# A nanobody against a Bacteroidota antibiotic biosynthesis monooxygenase

The surface covered by this nanobody consisted of a helical stretch, a strand and an adjoining loop on an antibiotic biosynthesis monooxygenase from Bacteroidota. It mixed aliphatic and aromatic side chains with charged ones of both signs.

Target sequence: MLVIAHHNISDPVAFWSRAKEVTENLPGNLKVQSVFPSKDGKTGTCIWEADSAQDVQQFLDKNAGEFAKNFCYEVNMEQAMGLPKMQLADTLHG

Starting nanobody: QVQLVESGGGLVQVGGSLRLSCVVSGSIGSMDIMGWYRQAPGKRREMVADIFWFGLGYYAGSVKGRFTISRDNAKKTSYLQMNNVKPEDTGVYYCRLSSRGDYWGQGTQVTVSS

Co-folded model of the target and the binder:
């Protein structure tokens, strides 16, 4: 399923450095689809593939919670508009 | 097998400008952080600027407003534009790539003369 993660980031340098480190070794049940940092780095929105929003929430709070407040929710895919095509997720950078 | 090669160092007068370049050979991760650090004689190496893959730059307080970091992801290159240089900017400038590990260039000397 798709999970949205929204980040209110208190320390952008620490948060984005930590986010890079943890995304290099994600658990097999978690995949990052999209990363949308704000221009000042103080807000970020990410799209995850996961079994539940709670799995994403717990992972983010454990690994990056000291630098951000993380808010995760499951996407209502039937009511969503503008969902990315899932088969295109791996073609972003070749 | 990642290698970083700095260029553009040299002698510059106080108040002048200099542009440093760093070219990365080998693979760069999509979320890698590039940066510039410097070391003055008898001092520890210090951060000058870091730049995230999405273009956000962060600066040491001593260079904020005078230096600008940028990157060209297609060329695997970072740039440090040094404006209004001061004597305390003298030192060896090192390019950094933060990937699965930390990679450093060999350094380029910047000397600010009055």
């Amino acid at each position: 399923m798709l999970v949205i993660a929204h980040h209110n980031i208190s320390d952008p340098v620490a948060f984005w450095s930590r986010a890079k480190e943890v995304t290099e070794n994600l658990p097999g049940n978690l995949k990052v689809q999209s990363v949308f940092p704000s221009k000042d780095g103080k807000t970020g929105t990410c799209i995850w593939e996961a079994d539940s929003a709670q799995d994403v929430q717990q992972f983010l709070d454990k690994n990056a919670g000291e630098f951000a407040k993380n808010f995760c929710y499951e996407v209502n895919m039937e009511q969503a508009m503008g969902l990315p095509k899932m088969q295109l997720a791996d073609t972003l950078h070749g | 097998q990642v290698q970083l090669v700095e260029s553009g160092g040299g002698l510059v007068q106080v108040g002048g400008s200099l542009r440093l370049s760093c070219v990365v050979s080998g693979s760069i991760g999509s979320m890698d952080i590039m940066g510039w650090y410097r070391q003055a004689p008898g001092k520890r190496r210090e951060m000058v600027a870091d730049i995230f893959w999405f273009g956000l730059g962060y600066y040491a307080g001593s260079v904020k407003g005078r230096f600008t970091i940028s990157r060209d992801n297609a060329k695997k290159t970072s740039y440090l534009q040094m404006n209004n240089v001061k004597p305390e900017d003298t030192g060896v400038y090192y390019c950094r790539l933060s990937s699965r590990g930390d990679y450093w260039g060999q350094g380029t000397q910047v000397t600010v003369s009055s």

Numbering runs sequentially along each chain and follows no antibody scheme. All structures were predicted, and every outcome was computed from them rather than measured.

In the starting model, the binder's CDR1 lay against the target's Ser17 and Lys20, its CDR2 against Val13, Trp16, Pro37 and Asp40, and its CDR3 against Lys20 and Glu24. A script made each variant by swapping binder residues in the incumbent, the best design up to that point.

## D32E + F52R

The binder's Asp32 sat near a like charge, the target's Glu24, while its Phe52 rested on the target's Val13 and Trp16. With D32E + F52R, the variant underperformed the starting design in silico and was dropped. No reliable binding pose emerged. Glutamate kept the negative charge and arginine brought a charge to a nonpolar patch, so either could have been responsible.

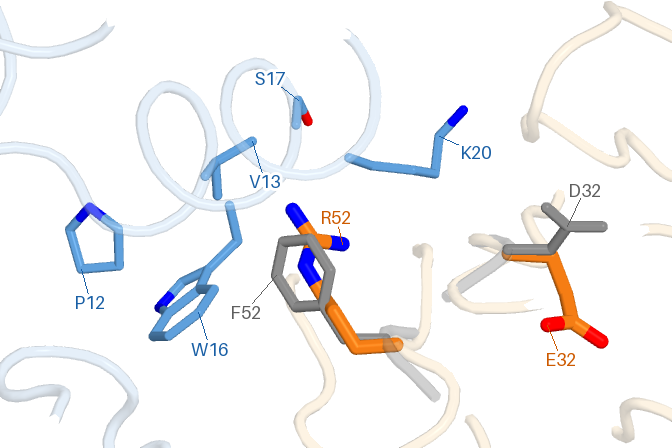
F52R + D32E laid onto the earlier pose, with old side chains gray, new ones orange and target residues, including Val13, Trp16 and Lys20, blue. These views use one predicted model apiece and draw its polar contacts as dashes; the description keeps to bonds found in a majority of the models.

## Y58D + R100M

In CDR2, Tyr58 lay against the target's Val13; in CDR3, Arg100 hydrogen-bonded to the backbone of the target's Glu24. The modelled interaction got stronger with Y58D + R100M, and this variant became the incumbent.

Asp58 still touched Val13, and Met100 packed against Glu24. The binder's Asp32 also lost its close approach to Glu24. Relief of that repulsion may have helped, though the contributions of the two swaps could not be separated.

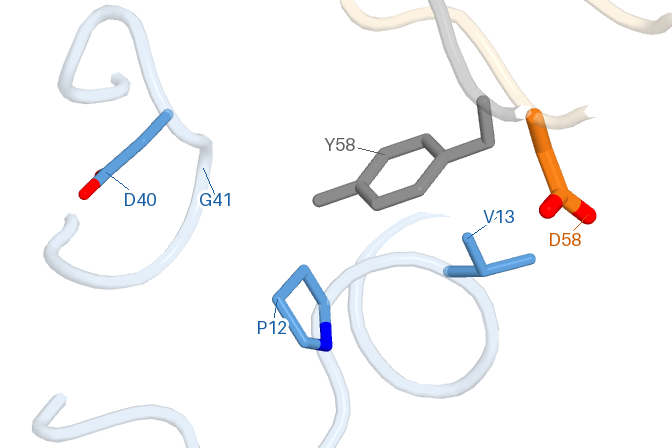
Y58D beside the target's Pro12, Val13, Asp40 and Gly41.

## D32N + G57P

Neither Asp32 nor Gly57 of the binder had a steady target contact in the incumbent. D32N + G57P proved superior by the score, and both swaps were carried forward.

Asn32 grazed the target's Lys20, Pro57 made no lasting contact, and the binder's Met100 gained a backbone hydrogen bond with Glu24. Removing a negative charge may have eased the approach to Glu24, or proline may have stiffened CDR2 in a useful shape.

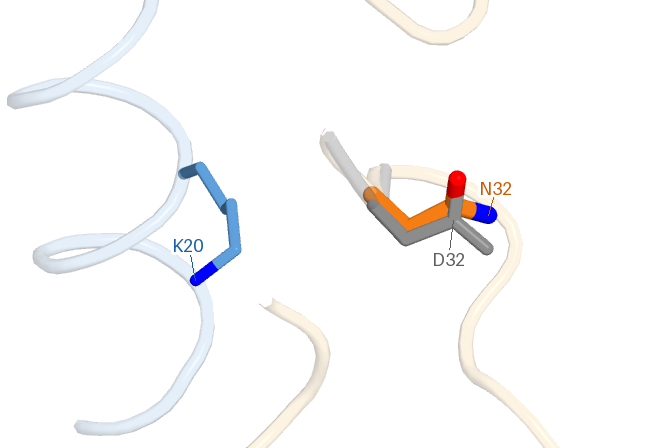
D32N near the target's Lys20.

## F52W

The binder's Phe52 now lay against the target's Val13, Trp16 and Ser17. F52W alone made the modelled interaction much weaker and was discarded. The variant could not be placed confidently on the target. Tryptophan preserved aromatic character, so its larger, differently shaped ring system was the likely difficulty.

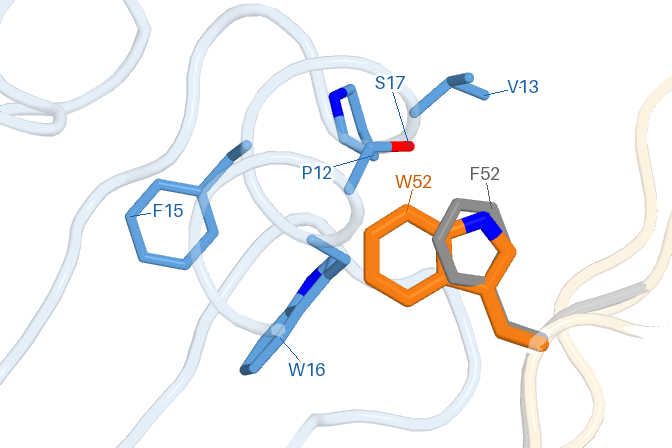
F52W laid onto the earlier pose, near the target's Val13, Trp16 and Ser17.

## S99Y

Ser99 in CDR3 only brushed the target's Lys20 and Glu24. The S99Y variant outperformed the incumbent in silico and took its place. Tyr99 touched the same residues just as lightly, so the contacts did not explain the gain. The bulkier side chain may have supported the conformation of CDR3.

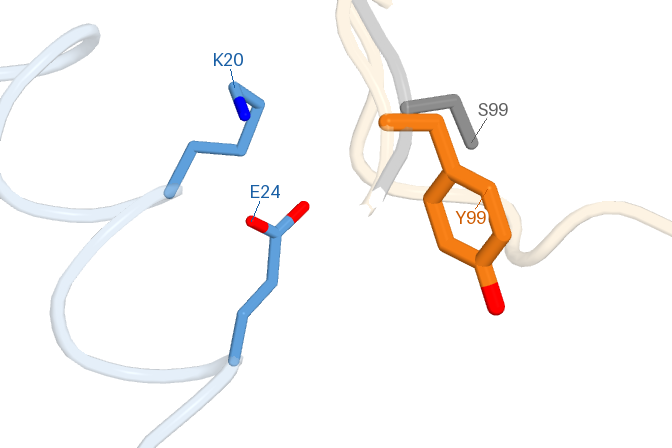
S99Y beside the target's Lys20 and Glu24.

## I33L + F52M

Ile33 in CDR1 leaned on the target's Lys20, and Phe52 on Val13, Trp16 and Ser17. By the score, I33L + F52M was far inferior, and the incumbent stayed. No dependable pose was found. Both swaps kept hydrophobic character, suggesting that shape mattered at one or both positions.

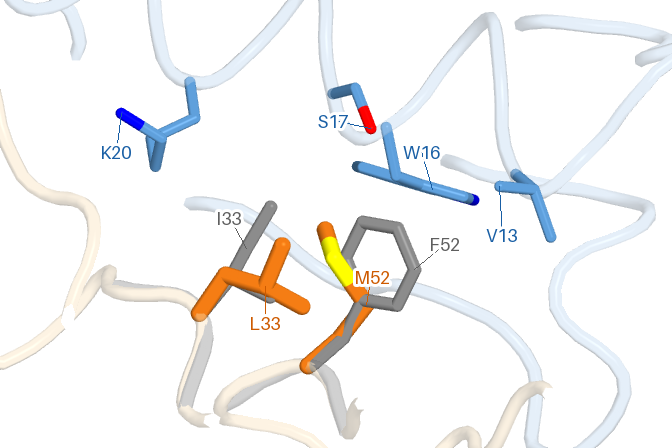
F52M + I33L laid onto the earlier pose, with the target's Val13, Trp16, Ser17 and Lys20.

## F52S

F52S put a small polar side chain in place of the ring covering the target's Val13, Trp16 and Ser17. It underperformed heavily in silico and was not kept. Its placement was uncertain, probably because serine could not cover the nonpolar patch. Together with F52W, this pointed to a need for a side chain of matching size and shape.

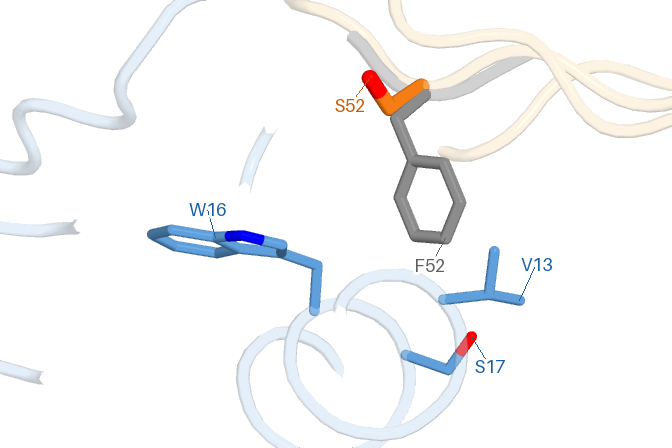
F52S laid onto the earlier pose, facing the target's Val13, Trp16 and Ser17.

## F52P + S98L

The binder's Ser98 hydrogen-bonded to the target's Lys20, while Phe52 covered the patch around Trp16. After F52P + S98L, the modelled interaction was far weaker, and neither swap was retained. No convincing complex formed. Leucine lacked the hydroxyl that could accept a bond from lysine, and proline removed the aromatic ring while constraining the backbone; either loss might have sufficed.

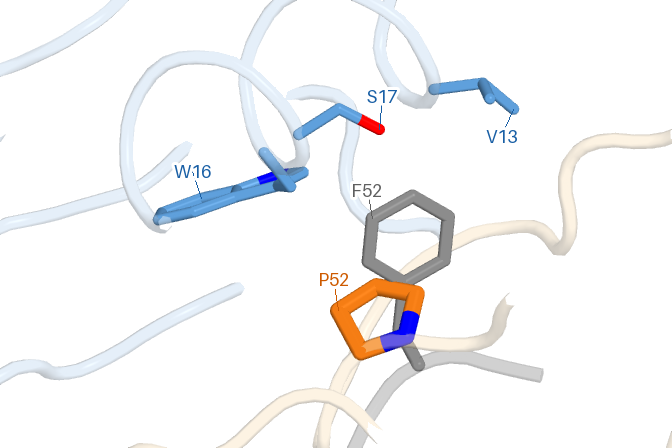
F52P near the target's Val13, Trp16 and Ser17.

## M31N + F52L

Met31 in CDR1 lay along the target's Lys20 and Thr23, and Phe52 met the same helical stretch at Val13, Trp16 and Ser17. M31N + F52L was rejected as greatly inferior by the score. The prediction gave no trustworthy pose. Both swaps reduced nonpolar surface, which plausibly loosened the fit along the helix.

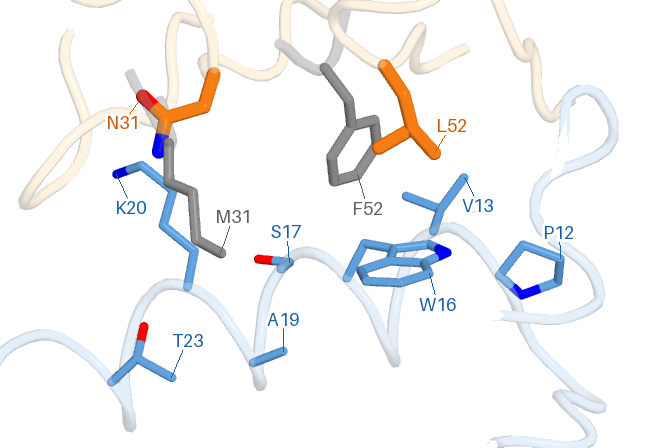
F52L + M31N with the target's Val13, Trp16, Ser17, Lys20 and Thr23.

## M31F + Y99S

The binder's Met31 packed against the target's Lys20 and Thr23, whereas Tyr99 skimmed Lys20 and Glu24. The M31F + Y99S variant underperformed by a wide margin in silico, leaving the incumbent in place.

Phe31 packed against the target's Val35 instead, and Ser99 kept the light contacts. The rigid ring may have been unable to follow the helix as methionine had. However, Y99S also undid an earlier gain, so the loss could not be assigned to Phe31 alone.

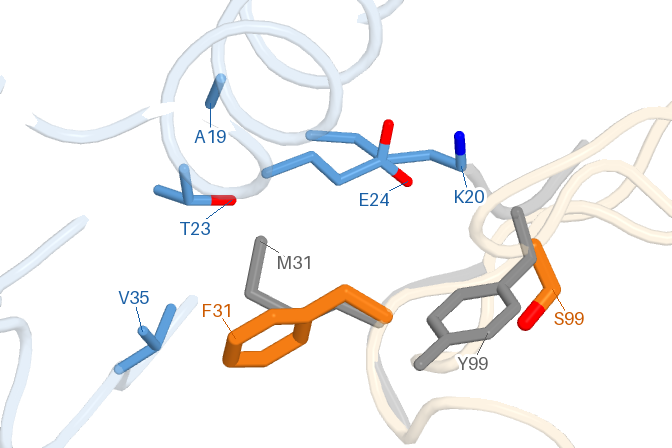
M31F + Y99S among the target's Lys20, Thr23, Glu24 and Val35.

## F54W

Phe54 in CDR2 nestled against the target's Trp16, Pro37 and Gly41, where helix, strand and loop came together. The modelled interaction weakened sharply with F54W, which was set aside. The variant had no well-defined pose. Since this was the only swap, the junction probably lacked room for the larger indole ring.

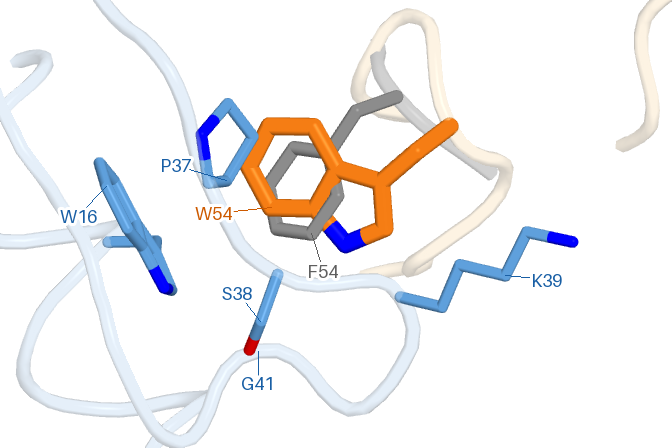
F54W beside the target's Trp16, Pro37 and Gly41.

## I33W + W53L

The binder's Ile33 touched the target's Lys20, and its Trp53 lay against the target's Trp16. I33W + W53L came out far inferior by the score and went no further. Its binding position was unresolved. Crowding near Lys20, loss of aromatic packing on Trp16, or both could have accounted for this.

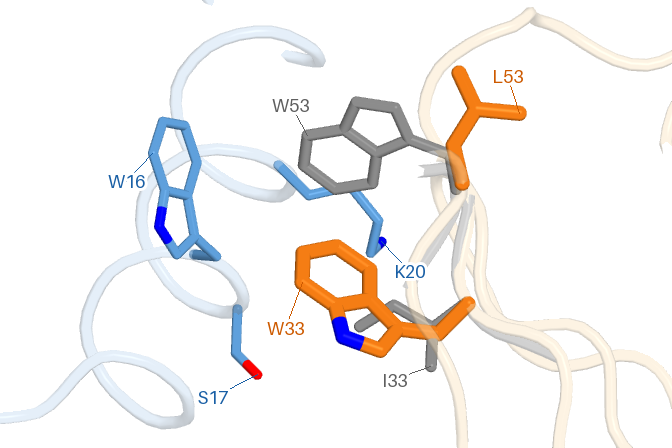
I33W + W53L laid onto the earlier pose, with the target's Trp16, Ser17 and Lys20.

## F52K + Y99A

Phe52 was seated on the target's Val13, Trp16 and Ser17, while Tyr99 made glancing contact with Lys20 and Glu24. In silico, F52K + Y99A badly underperformed the incumbent, which remained. No credible pose was obtained. Lysine, like arginine earlier, offered a charge to a largely nonpolar patch, and alanine removed a tyrosine that had helped.

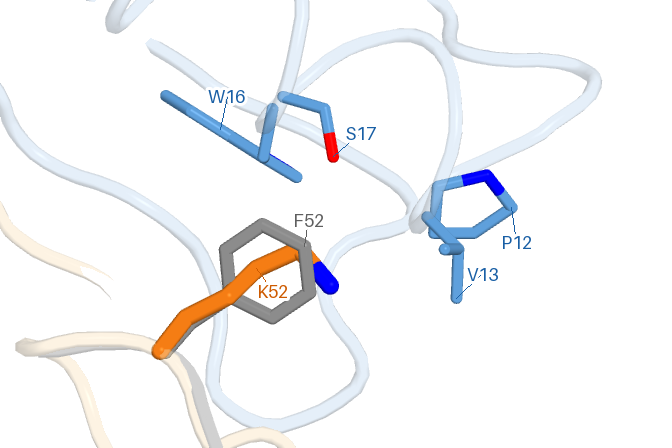
F52K laid onto the earlier pose, near the target's Pro12, Val13, Trp16 and Ser17.

## F52M + L56I

Within CDR2, Leu56 rested on the target's Pro12, next to the Val13, Trp16 and Ser17 patch under Phe52. F52M + L56I gave a much weaker modelled interaction and was dropped. The complex was again poorly defined. F52M had appeared in an earlier setback, making the missing ring a likely cause, although isoleucine's different branching could also have interfered.

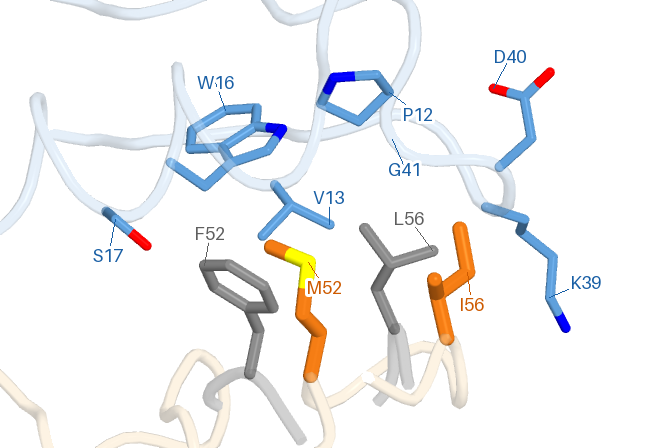
F52M + L56I with the target's Pro12, Val13, Trp16 and Asp40.

## I33V + S98I

Both binder residues engaged the target's Lys20, Ile33 through packing and Ser98 through a hydrogen bond. The score placed I33V + S98I far below the incumbent, and it was discarded. No pose could be trusted. Valine shortened one side chain and isoleucine removed the other's hydroxyl, so the pair may have released the hold on Lys20 even with Phe52 intact.

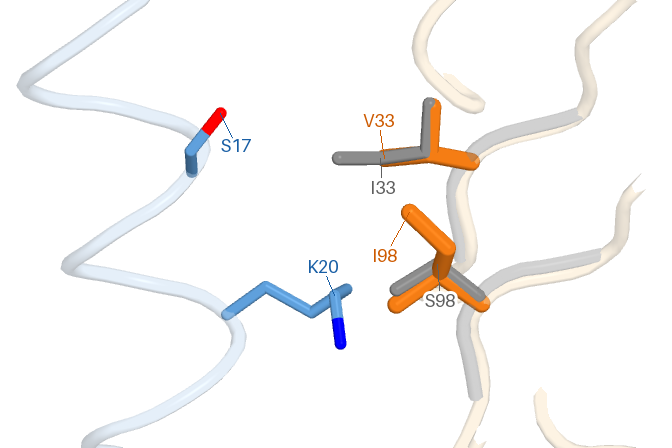
I33V + S98I laid onto the earlier pose, beside the target's Ser17 and Lys20.

## F52L + Y99L

F52L + Y99L replaced the ring on the target's Val13, Trp16 and Ser17 and the ring that brushed Lys20 and Glu24. The modelled interaction became considerably weaker, so the incumbent stood. The variant found no secure placement. Leucine, though nonpolar, presumably could not reproduce a flat aromatic face at one or both positions.

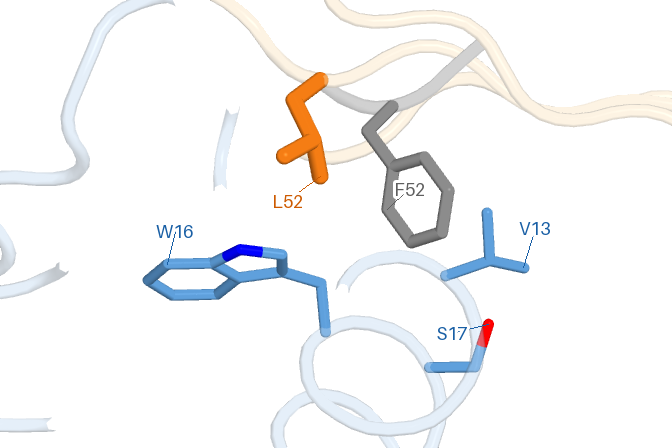
F52L facing the target's Val13, Trp16 and Ser17.

## I33D + D58L

The binder's Ile33 lay on the target's Lys20, and its Asp58 on Val13. Carrying I33D + D58L, the variant greatly underperformed in silico and was rejected. It yielded no reliable pose, although aspartate beside lysine and leucine beside valine looked complementary on paper. Ile33 may have been needed against the hydrocarbon part of the lysine, but the leucine's effect was not isolated.

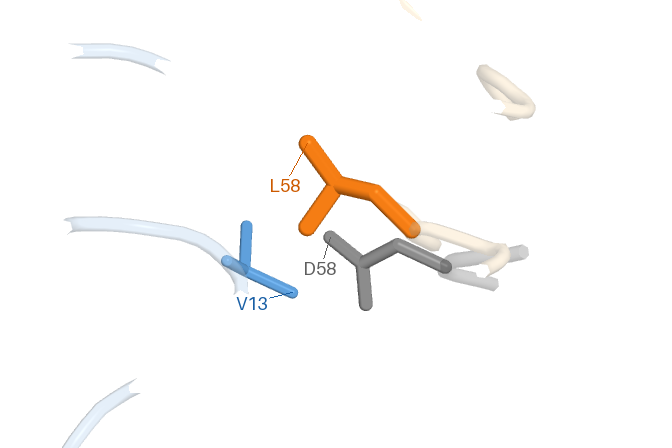
D58L next to the target's Val13.

## F52L + D58F

Phe52 and Asp58 both met the target's Val13, with Phe52 also reaching Trp16 and Ser17. F52L + D58F was markedly inferior by the score and was not adopted. Its pose remained uncertain. A ring at position 58 apparently could not compensate for removing the one at 52, and may have carried its own cost.

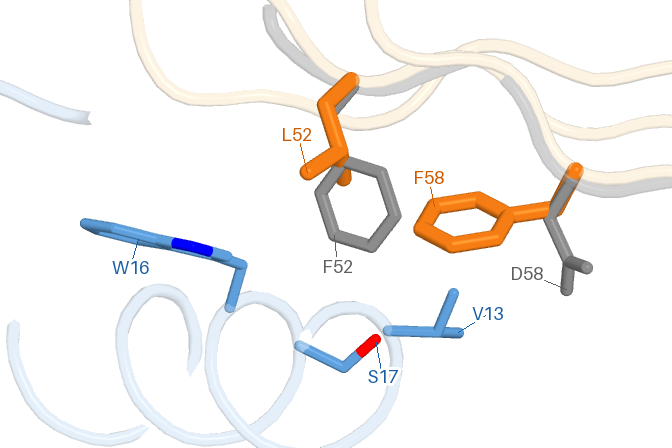
F52L + D58F laid onto the earlier pose, with the target's Val13, Trp16 and Ser17.

## I33W + F54W

The binder's Ile33 packed against the target's Lys20, and its Phe54 against Trp16, Pro37 and Gly41. With I33W + F54W, the modelled interaction was much weaker, and the incumbent was retained. No clear pose emerged. F54W had produced a large loss by itself, so the result said little about tryptophan at position 33.

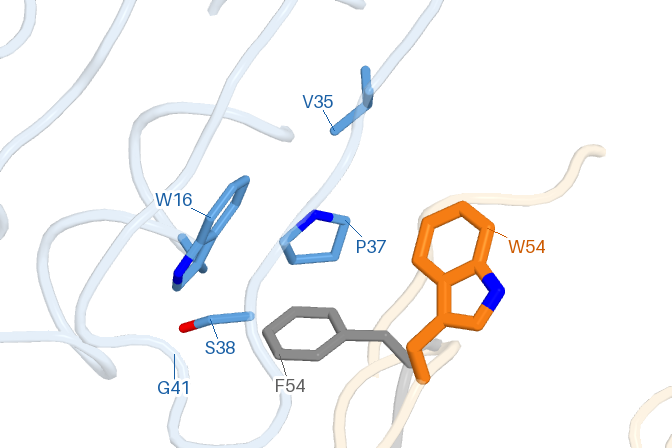
F54W laid onto the earlier pose, near the target's Trp16, Val35, Pro37 and Gly41.

## The final design

The best design overall carried D32N + G57P + Y58D + S99Y + R100M. It far outperformed the starting nanobody in silico, although its predicted interface was only moderately confident.

Final sequence: QVQLVESGGGLVQVGGSLRLSCVVSGSIGSMNIMGWYRQAPGKRREMVADIFWFGLPDYAGSVKGRFTISRDNAKKTSYLQMNNVKPEDTGVYYCRLSYMGDYWGQGTQVTVSS

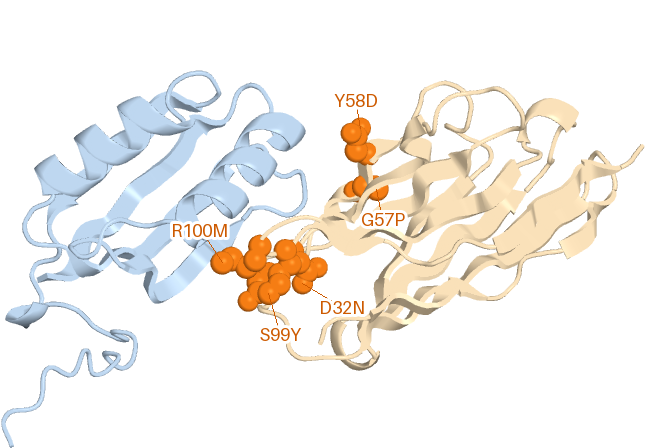
The whole final complex, with the target pale blue, the binder pale orange and side chains that differ from the start as orange spheres.

## What the target wanted from a binder

The predictions favored an aromatic CDR2 cluster around the target's Trp16. The binder's Phe52 also covered Val13 and Ser17, its Phe54 reached Pro37 and Gly41, and its Trp53 added packing on Trp16. The evidence was firmest for phenylalanine at 52 and 54, where single swaps caused large predicted losses. Leu56 on the target's Pro12 and Asp58 on Val13 bordered this cluster.

Around the target's Lys20, the favored arrangement combined nonpolar packing from Met31 and Ile33 with a hydrogen bond from Ser98, though these positions were only changed in pairs. Toward Glu24, the models favored tyrosine over serine at binder position 99. Met100, neutral Asn32, Pro57 and Asp58 arrived in paired gains, so their individual worth stayed uncertain.

The predictions argued against replacing Phe52, enlarging Phe54 to tryptophan or stripping away the contacts with Lys20, and more tentatively against an acidic side chain close to Glu24.